The target is ribosomal RNA large subunit methyltransferase H from Helicobacter.

Target sequence: MIINLYSIGKNDLFADFYSKIIQQCRAFGTTLKLLDIFTPQIAKAQQQSYQQAQKSYTQAFAKFLSPHSYALHPDGKTLDSLQFAQILQDQSEVSFFIGGAYGFEKDFLEQTRSVSLSPLTLSHQIAKVVLCEQIYRGLSINAAHPYHK

Starting minibinder sequence: SDDDEDDNDPDFRAVKKKMKKKFKKLRKKYRKAILKNSVDVELDLRLLDQLIIALFSQALSIFKKSGGDLEAVEKFAEGADEFLHKQFVEGS

Computed backbone of the complex, before any changes:
């Protein structure tokens, strides 16, 4: 399958770890694609207001929205590892979105399914690496426990 | 760096010193766990060092953005310990 992770910012603090996880996902027949988006338009919007910042994230993500789109949001559905693994079942492509510092616009959240991976509010650098680790765990669970129906 | 404007605030300097000590202890704790149990020790030690830096930075940001709420910072640090435990001890 294809799994996309889109994030606002320059979220490369854990680049070596991402390289390893990308290779490990290939062992499950899965291509993990990571894309960080930080444009002059986003930088300007973040200096203007939180609403302008949120709108700039929506504009940056709009062309990547799909039927299987998930937004990382503190108020999203809290999932354990088994529930997260279900997101990755019976899908050809799944996309995850990490917003910028000011969070997501309501209209964007309405076009996605909101999920939460930790009761701890994490910075975007940490949220990205946690999401990648959870994706790998979900693929491992599905490989060890194939869904049969 | 130490060139932050808030380094002139005695309360911020005290919190920074307290959190630096706490995250140094957490790093030592989870280095032991990695050395004992990890399959890829070098990668996990690198990940731990990066997570400690990022979590420490977030703790200081919480203090600034909350207007000096020490309880919020301490709650974050407790959550960070639980988060690191799940990453490096439970392996789940």
């Amino acid at each position: 399958m294809i799994i996309n992770l889109y994030s606002i910012g320059k979220n490369d603090l854990f680049a070596d770890f991402y390289s390893k996880i990308i290779q490990q996902c290939r062992a499950f027949g899965t291509t993990l694609k990571l894309l960080d988006i930080f444009t002059p338009q986003i930088a300007k919007a973040q200096q203007q207001s939180y609403q302008q910042a949120q709108k700039s994230y929506t504009q940056a993500f709009a062309k990547f929205l799909s039927p299987h789109s998930y937004a990382l949001h503190p108020d999203g559905k809290t999932l354990d590892s088994l529930q997260f693994a279900q997101i990755l079942q019976d899908q050809s492509e799944v996309s995850f979105f990490i917003g910028g510092a000011y969070g997501f616009e309501k209209d964007f959240l309405e076009q996605t399914r909101s999920v939460s991976l930790s009761p701890l509010t994490l910075s975007h650098q940490i949220a990205k690496v946690v999401l990648c680790e959870q994706i790998y765990r979900g693929l491992s669970i599905n490989a060890a426990h194939p869904y049969h129906k | 760096s130490d060139d932050d404007e808030d380094d002139n605030d005695p309360d911020f300097r005290a919190v920074k010193k307290k959190m630096k000590k706490k995250f140094k202890k957490l790093r030592k704790k989870y280095r032991k766990a990695i050395l004992k149990n990890s399959v890829d020790v070098e990668l996990d030690l690198r990940l731990l060092d990066q997570l400690i830096i990022a979590l420490f930075s977030q703790a200081l940001s919480i203090f600034k953005k909350s207007g000096g709420d020490l309880e919020a910072v301490e709650k974050f640090a407790e959550g960070a310990d639980e988060f690191l435990h799940k990453q490096f001890v439970e392996g789940s």

All structures and effects on binding described here are computed by a model, not measured.

## Trial 1: L43V/L51R/F83V

In the binder's third helix, L43 rests against target F17 and K20, and L51 against target F14. F83, in the fourth helix, covers target I126 and V130. Here L43V/L51R/F83V sharply lowers predicted binding, so the starting design stays the running best.

The variant cannot be placed reliably on the target. Shrinking two hydrophobic side chains while giving a third a charge probably disrupts the nonpolar face, though no single mutation can be blamed.

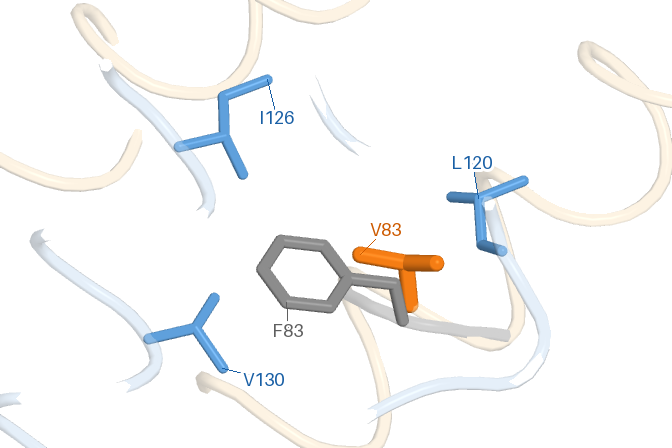
F83V overlaid on the earlier design's pose, with the old side chain in gray, the new one in orange, and target L120, I126 and V130 in blue. Dashes in these pictures mark polar contacts in a single prediction; the text goes by what most predictions agree on, which may be fewer bonds.

## Trial 2: V39A

Binder V39 lies in a loop and has no consistent contact with the target at this stage. Swap in V39A and the binder is predicted to bind much like the running best. Alanine makes no lasting contact either, so there is probably little to lose. V39 stays.

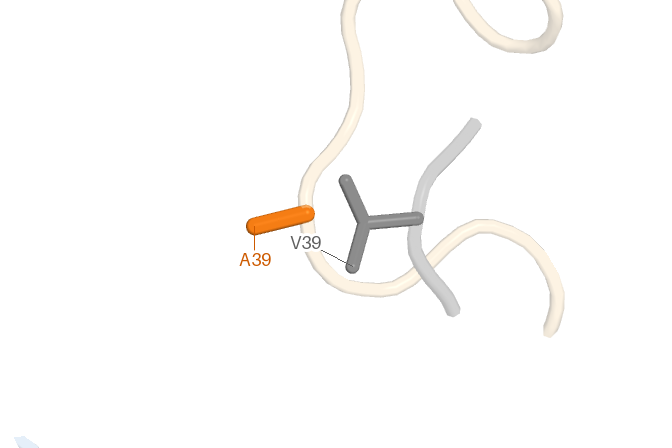
V39A, with no target residue near enough to draw.

## Trial 3: Q58F

Q58, in the binder's third helix, hydrogen-bonds to the backbone of target T121 and S123 and lies against L122 and S123. In silico, Q58F should lower affinity for the target, and it is dropped.

No dependable bound structure emerges. A phenyl ring cannot replace the amide's hydrogen bonds, so it would likely leave the target backbone without its polar partner.

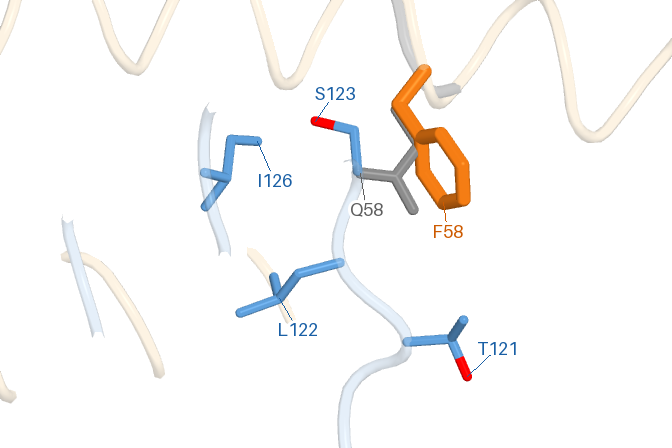
Q58F overlaid on the earlier pose, beside target T121, L122, S123 and I126.

## Trial 4: G79P

G79, in the binder's fourth helix, only grazes target L120. With G79P, the complex is predicted to form about as readily as before.

Proline sits against L120, while binder E42 gains a salt bridge to target K20 and binder Q87 a backbone hydrogen bond with target R137. These additions don't explain the flat result, although proline's cost to a helix might offset them. G79 stays.

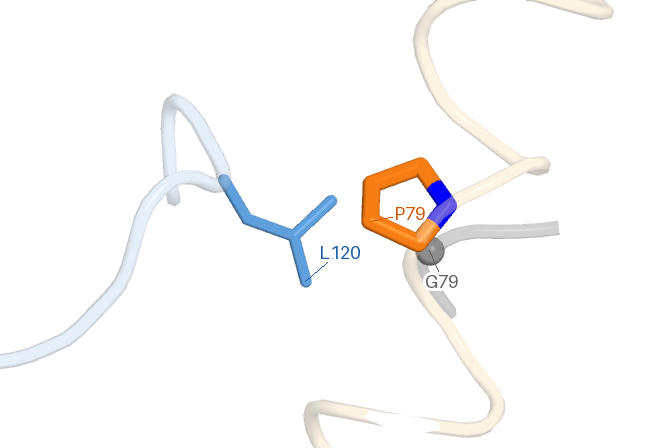
G79P next to target L120.

## Trial 5: L47P/L51I/A54R

All three positions are in the binder's third helix. L47 touches target F14 and F17, L51 touches F14, and A54 touches target I126. Against the running best, L47P/L51I/A54R is predicted to underperform, and it is set aside.

The model finds no trustworthy placement. Proline may distort the helix and arginine may crowd I126, but the three effects cannot be separated.

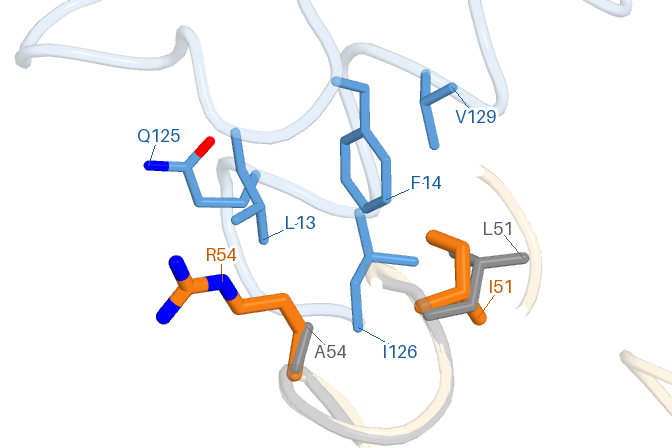
A54R and L51I overlaid on the earlier pose, with target L13, F14, Q125, I126 and V129.

## Trial 6: L47Y

Binder L47, against target F14 and F17, now changes alone. Here L47Y raises predicted binding, and the variant becomes the running best.

Tyrosine keeps the F17 contact, gives up F14, and reaches target V129 and E133. It probably suits a site that is partly greasy and partly polar, offering a ring to F17 and V129 and a hydroxyl that tolerates the nearby carboxylate.

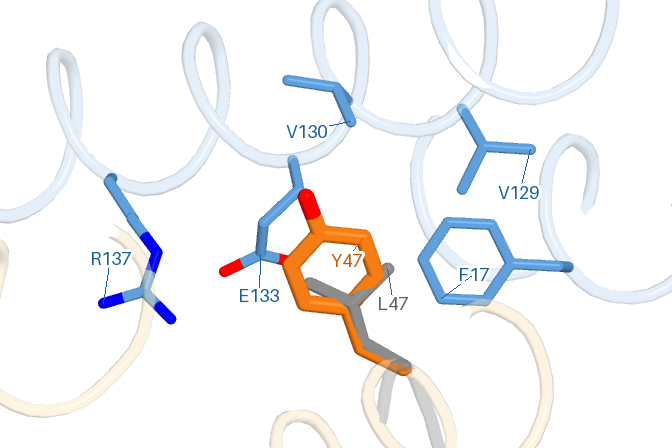
L47Y, with the old binder overlaid on the new pose, among target F17, V129, V130, E133 and R137.

## Trial 7: R46L

In the starting design, R46 in the binder's third helix forms a salt bridge with target D16. In the running best it sits close to target K20, another positive charge. Swap in R46L and the design ends up a much stronger binder in the model, so L46 is carried forward with Y47.

Leucine nestles against target D16, F17 and K20. The binder's loop also engages: N37 makes a backbone hydrogen bond with target K149, and V39 meets target P146 and Y147. Binder Q50 loses target F14, and binder F83 loses target L122. The gain likely comes from removing charge repulsion while covering F17 and the aliphatic stem of K20.

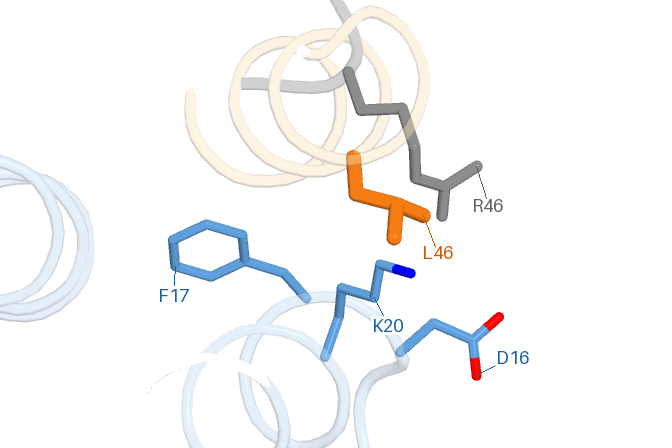
R46L beside target D16, F17 and K20.

## Trial 8: D40S

Binder loop residue D40 now hydrogen-bonds to target Q24 and leans on target Y147. In silico, D40S should reduce affinity, so aspartate stays.

Serine still touches Y147 but loses the bond to Q24. Binder V39 lets go of target Y147 and K149, and binder D44 of Y147, although binder F83 regains target L122. The aspartate's hydrogen bond seems to help hold this whole stretch in place.

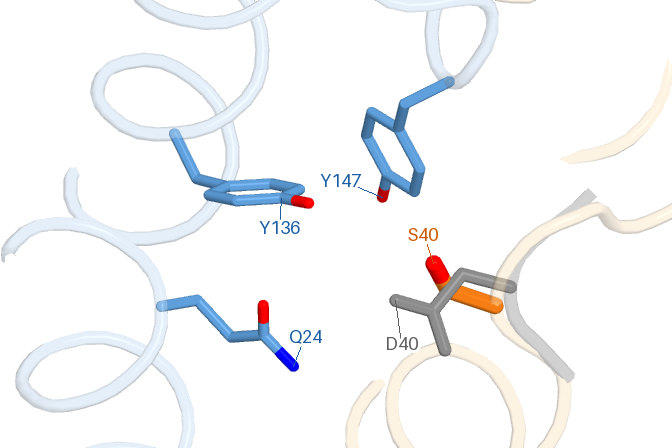
D40S with target Q24, Y136 and Y147.

## Trial 9: E42F/L46P/L55H

Along the binder's third helix, E42 lies against target K20 and forms a salt bridge with it, L46 contacts target D16, F17 and K20, and L55 touches target I126. With E42F/L46P/L55H, the complex is expected to form far less readily, and none of the three is kept.

There is no reliable structure to inspect. A lost salt bridge, a proline within the helix and a polar ring facing I126 could each contribute.

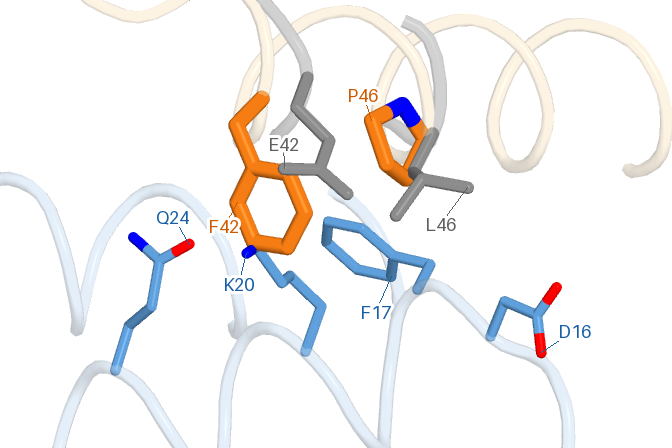
L46P and E42F overlaid on the earlier pose, near target D16, F17, K20 and Q24.

## Trial 10: L43F

Binder L43 is now surrounded by target F17, K20, I21, Y136 and Y147. Set against the running best, L43F falls short in predicted binding, and leucine is retained.

Phenylalanine keeps those neighbours and adds target E133. However, the hydrogen bonds from binder D40 to target Q24 and binder Q58 to target S123 disappear, as does the packing of binder E42 against K20. The ring may be too bulky for the pocket, nudging the helix away from its other partners.

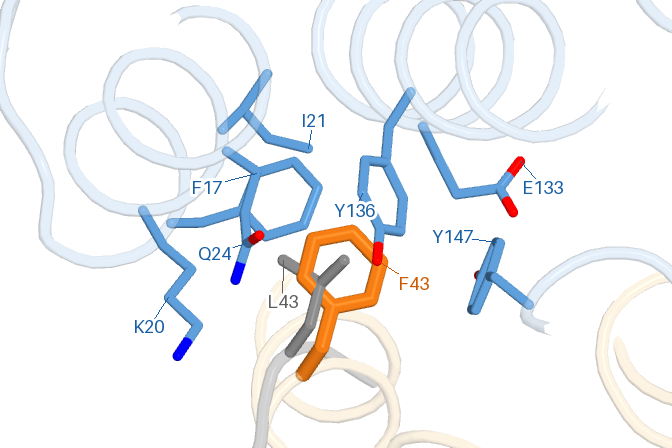
L43F among target F17, K20, I21, Q24, E133, Y136 and Y147.

## Trial 11: A54G

Binder A54 sits against target Q125 and I126. Here A54G keeps predicted binding roughly steady, leaving the running best unchanged.

Glycine only brushes target F14 and I126. Binder Q50 and I53 pick up F14, and Q58 picks up target L122, while binder N37 and V39 lose contacts with the target's P146, Y147 and K149. Gains along the helix appear to cancel losses in the loop.

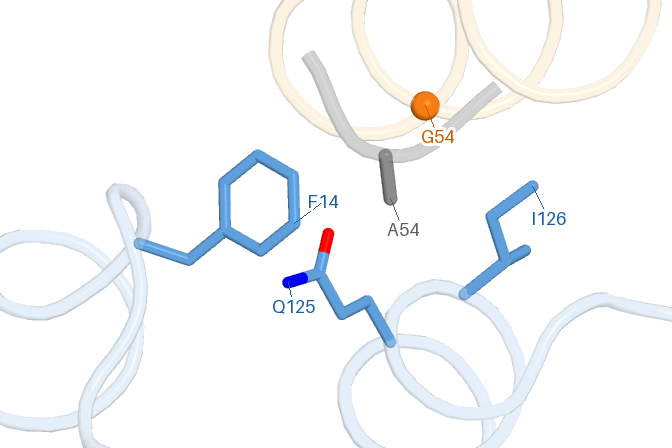
A54G with target F14, Q125 and I126.

## Trial 12: S66T

S66, in the binder's third helix, has no persistent partner on the target. Swap in S66T and the modelled binding is about that of the running best. Threonine finds no partner either, which likely explains the indifference, and serine stays.

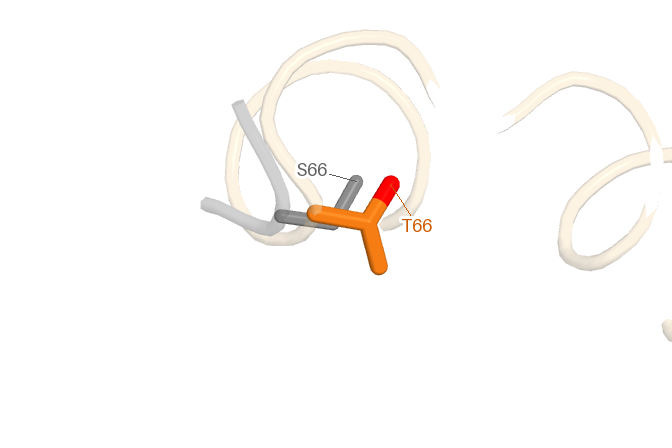
S66T, with no target residue within drawing range.

## Trial 13: L51W

In the running best, binder L51 rests on target V129. In silico, L51W should lower affinity by a large margin, so it is discarded.

The model cannot settle on a bound arrangement. Tryptophan is hydrophobic too, so size is the likely problem: the indole may not fit between the helix and the target.

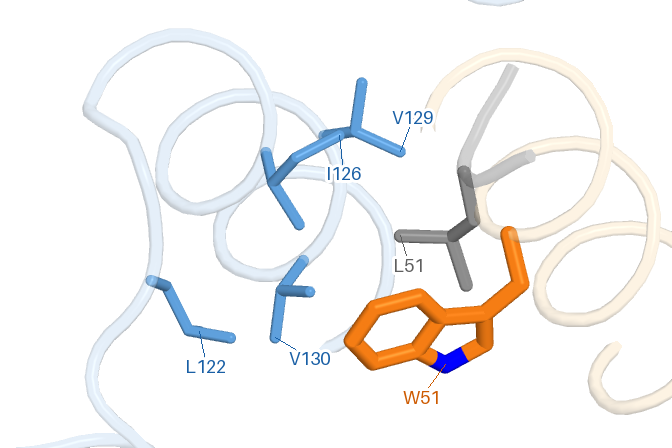
L51W overlaid on the earlier pose, with target L122, I126, V129 and V130.

## Trial 14: Q50A/A54G/Q87R

In the binder's third helix, Q50 contacts target F17 and V129, and A54 contacts target Q125 and I126. Q87, in the fourth helix, just reaches target E133. With Q50A/A54G/Q87R, the complex is predicted to form more readily, and all three mutations join the running best.

A50 lies against target F14 and V129, while G54 skims F14 and I126. R87 forms a salt bridge with E133 and a hydrogen bond to target Y147, and it lies along target R137 despite their like charges. Binder I53 gains F14 and binder Q58 gains target L122. In exchange, binder D44 and L51 stop packing against Y147 and V129 respectively, and Q58 loses a hydrogen bond to target S123.

Since A54G alone makes little difference, the gain probably needs Q50A, Q87R or both. The arginine's polar contacts and a closer fit over F14 are both plausible causes, but neither is tested separately.

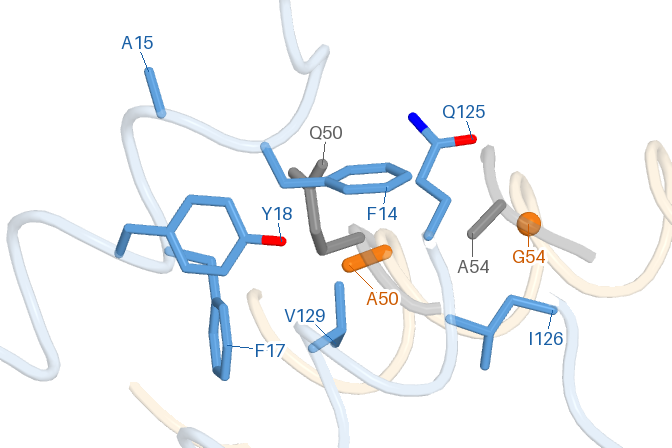
Q50A and A54G near target F14, F17, Q125, I126 and V129.

## Trial 15: E42D

Binder E42 runs alongside target K20 and pairs with its charge. Compared with the running best, E42D comes out about level in predicted binding, and glutamate stays.

The shorter aspartate hardly reaches K20. This salt bridge may be worth little, or a nearby negative charge may be enough.

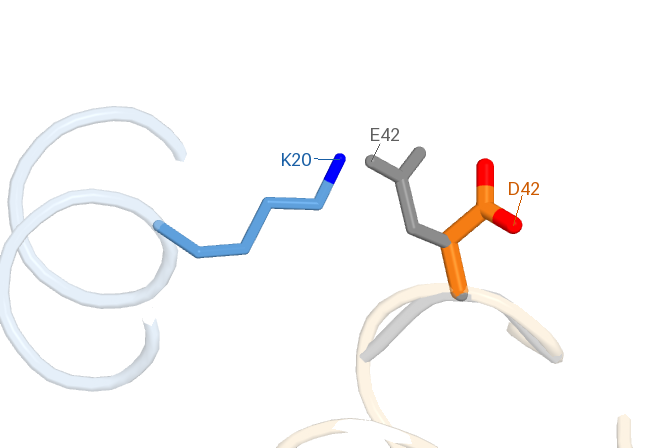
E42D beside target K20.

## Trial 16: L35E

L35, in the binder's second helix, makes no regular contact with the target. Here L35E leaves computed binding essentially unchanged and is not adopted. Glutamate also stays unengaged, presumably because the position lies outside the interface.

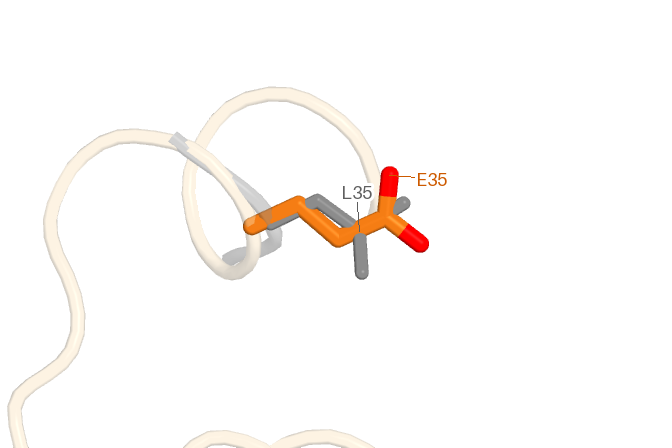
L35E, with no target residue close enough to show.

## The overall best and what the target wants

The best design carries R46L/L47Y/Q50A/A54G/Q87R. It is predicted to bind far better than the start, with a confidently modelled interface.

Final sequence: SDDDEDDNDPDFRAVKKKMKKKFKKLRKKYRKAILKNSVDVELDLLYLDALIIGLFSQALSIFKKSGGDLEAVEKFAEGADEFLHKRFVEGS

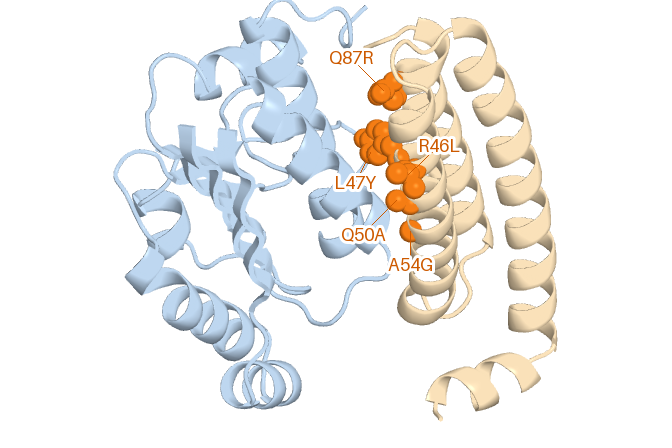
The whole final complex, with the target in pale blue, the binder in pale orange, and side chains that differ from the start as orange spheres.

The predictions favor a helix that lays well-sized hydrophobic side chains around target F17 and V129. On the binder, that means leucine over phenylalanine at 43, leucine over arginine at 46, tyrosine over leucine at 47, and leucine over tryptophan at 51. Binder I53 and L55 extend this face to target F14 and I126, while binder F76 and F83 cover target L120.

They also favor particular polar partners: binder D40 for target Q24, and binder Q58 for the backbone of target T121 and S123. Small residues at binder positions 50 and 54, with an arginine at 87 reaching target E133 and Y147, are favored as a set. The single mutations tried at binder positions 35, 39, 42, 66 and 79 matter little.

The predictions argue against a positive charge beside target K20, large rings at binder 43 or 51, and removing the hydrogen bonds at 40 or 58. Proline in the third helix also looks risky, though it appears only alongside other mutations.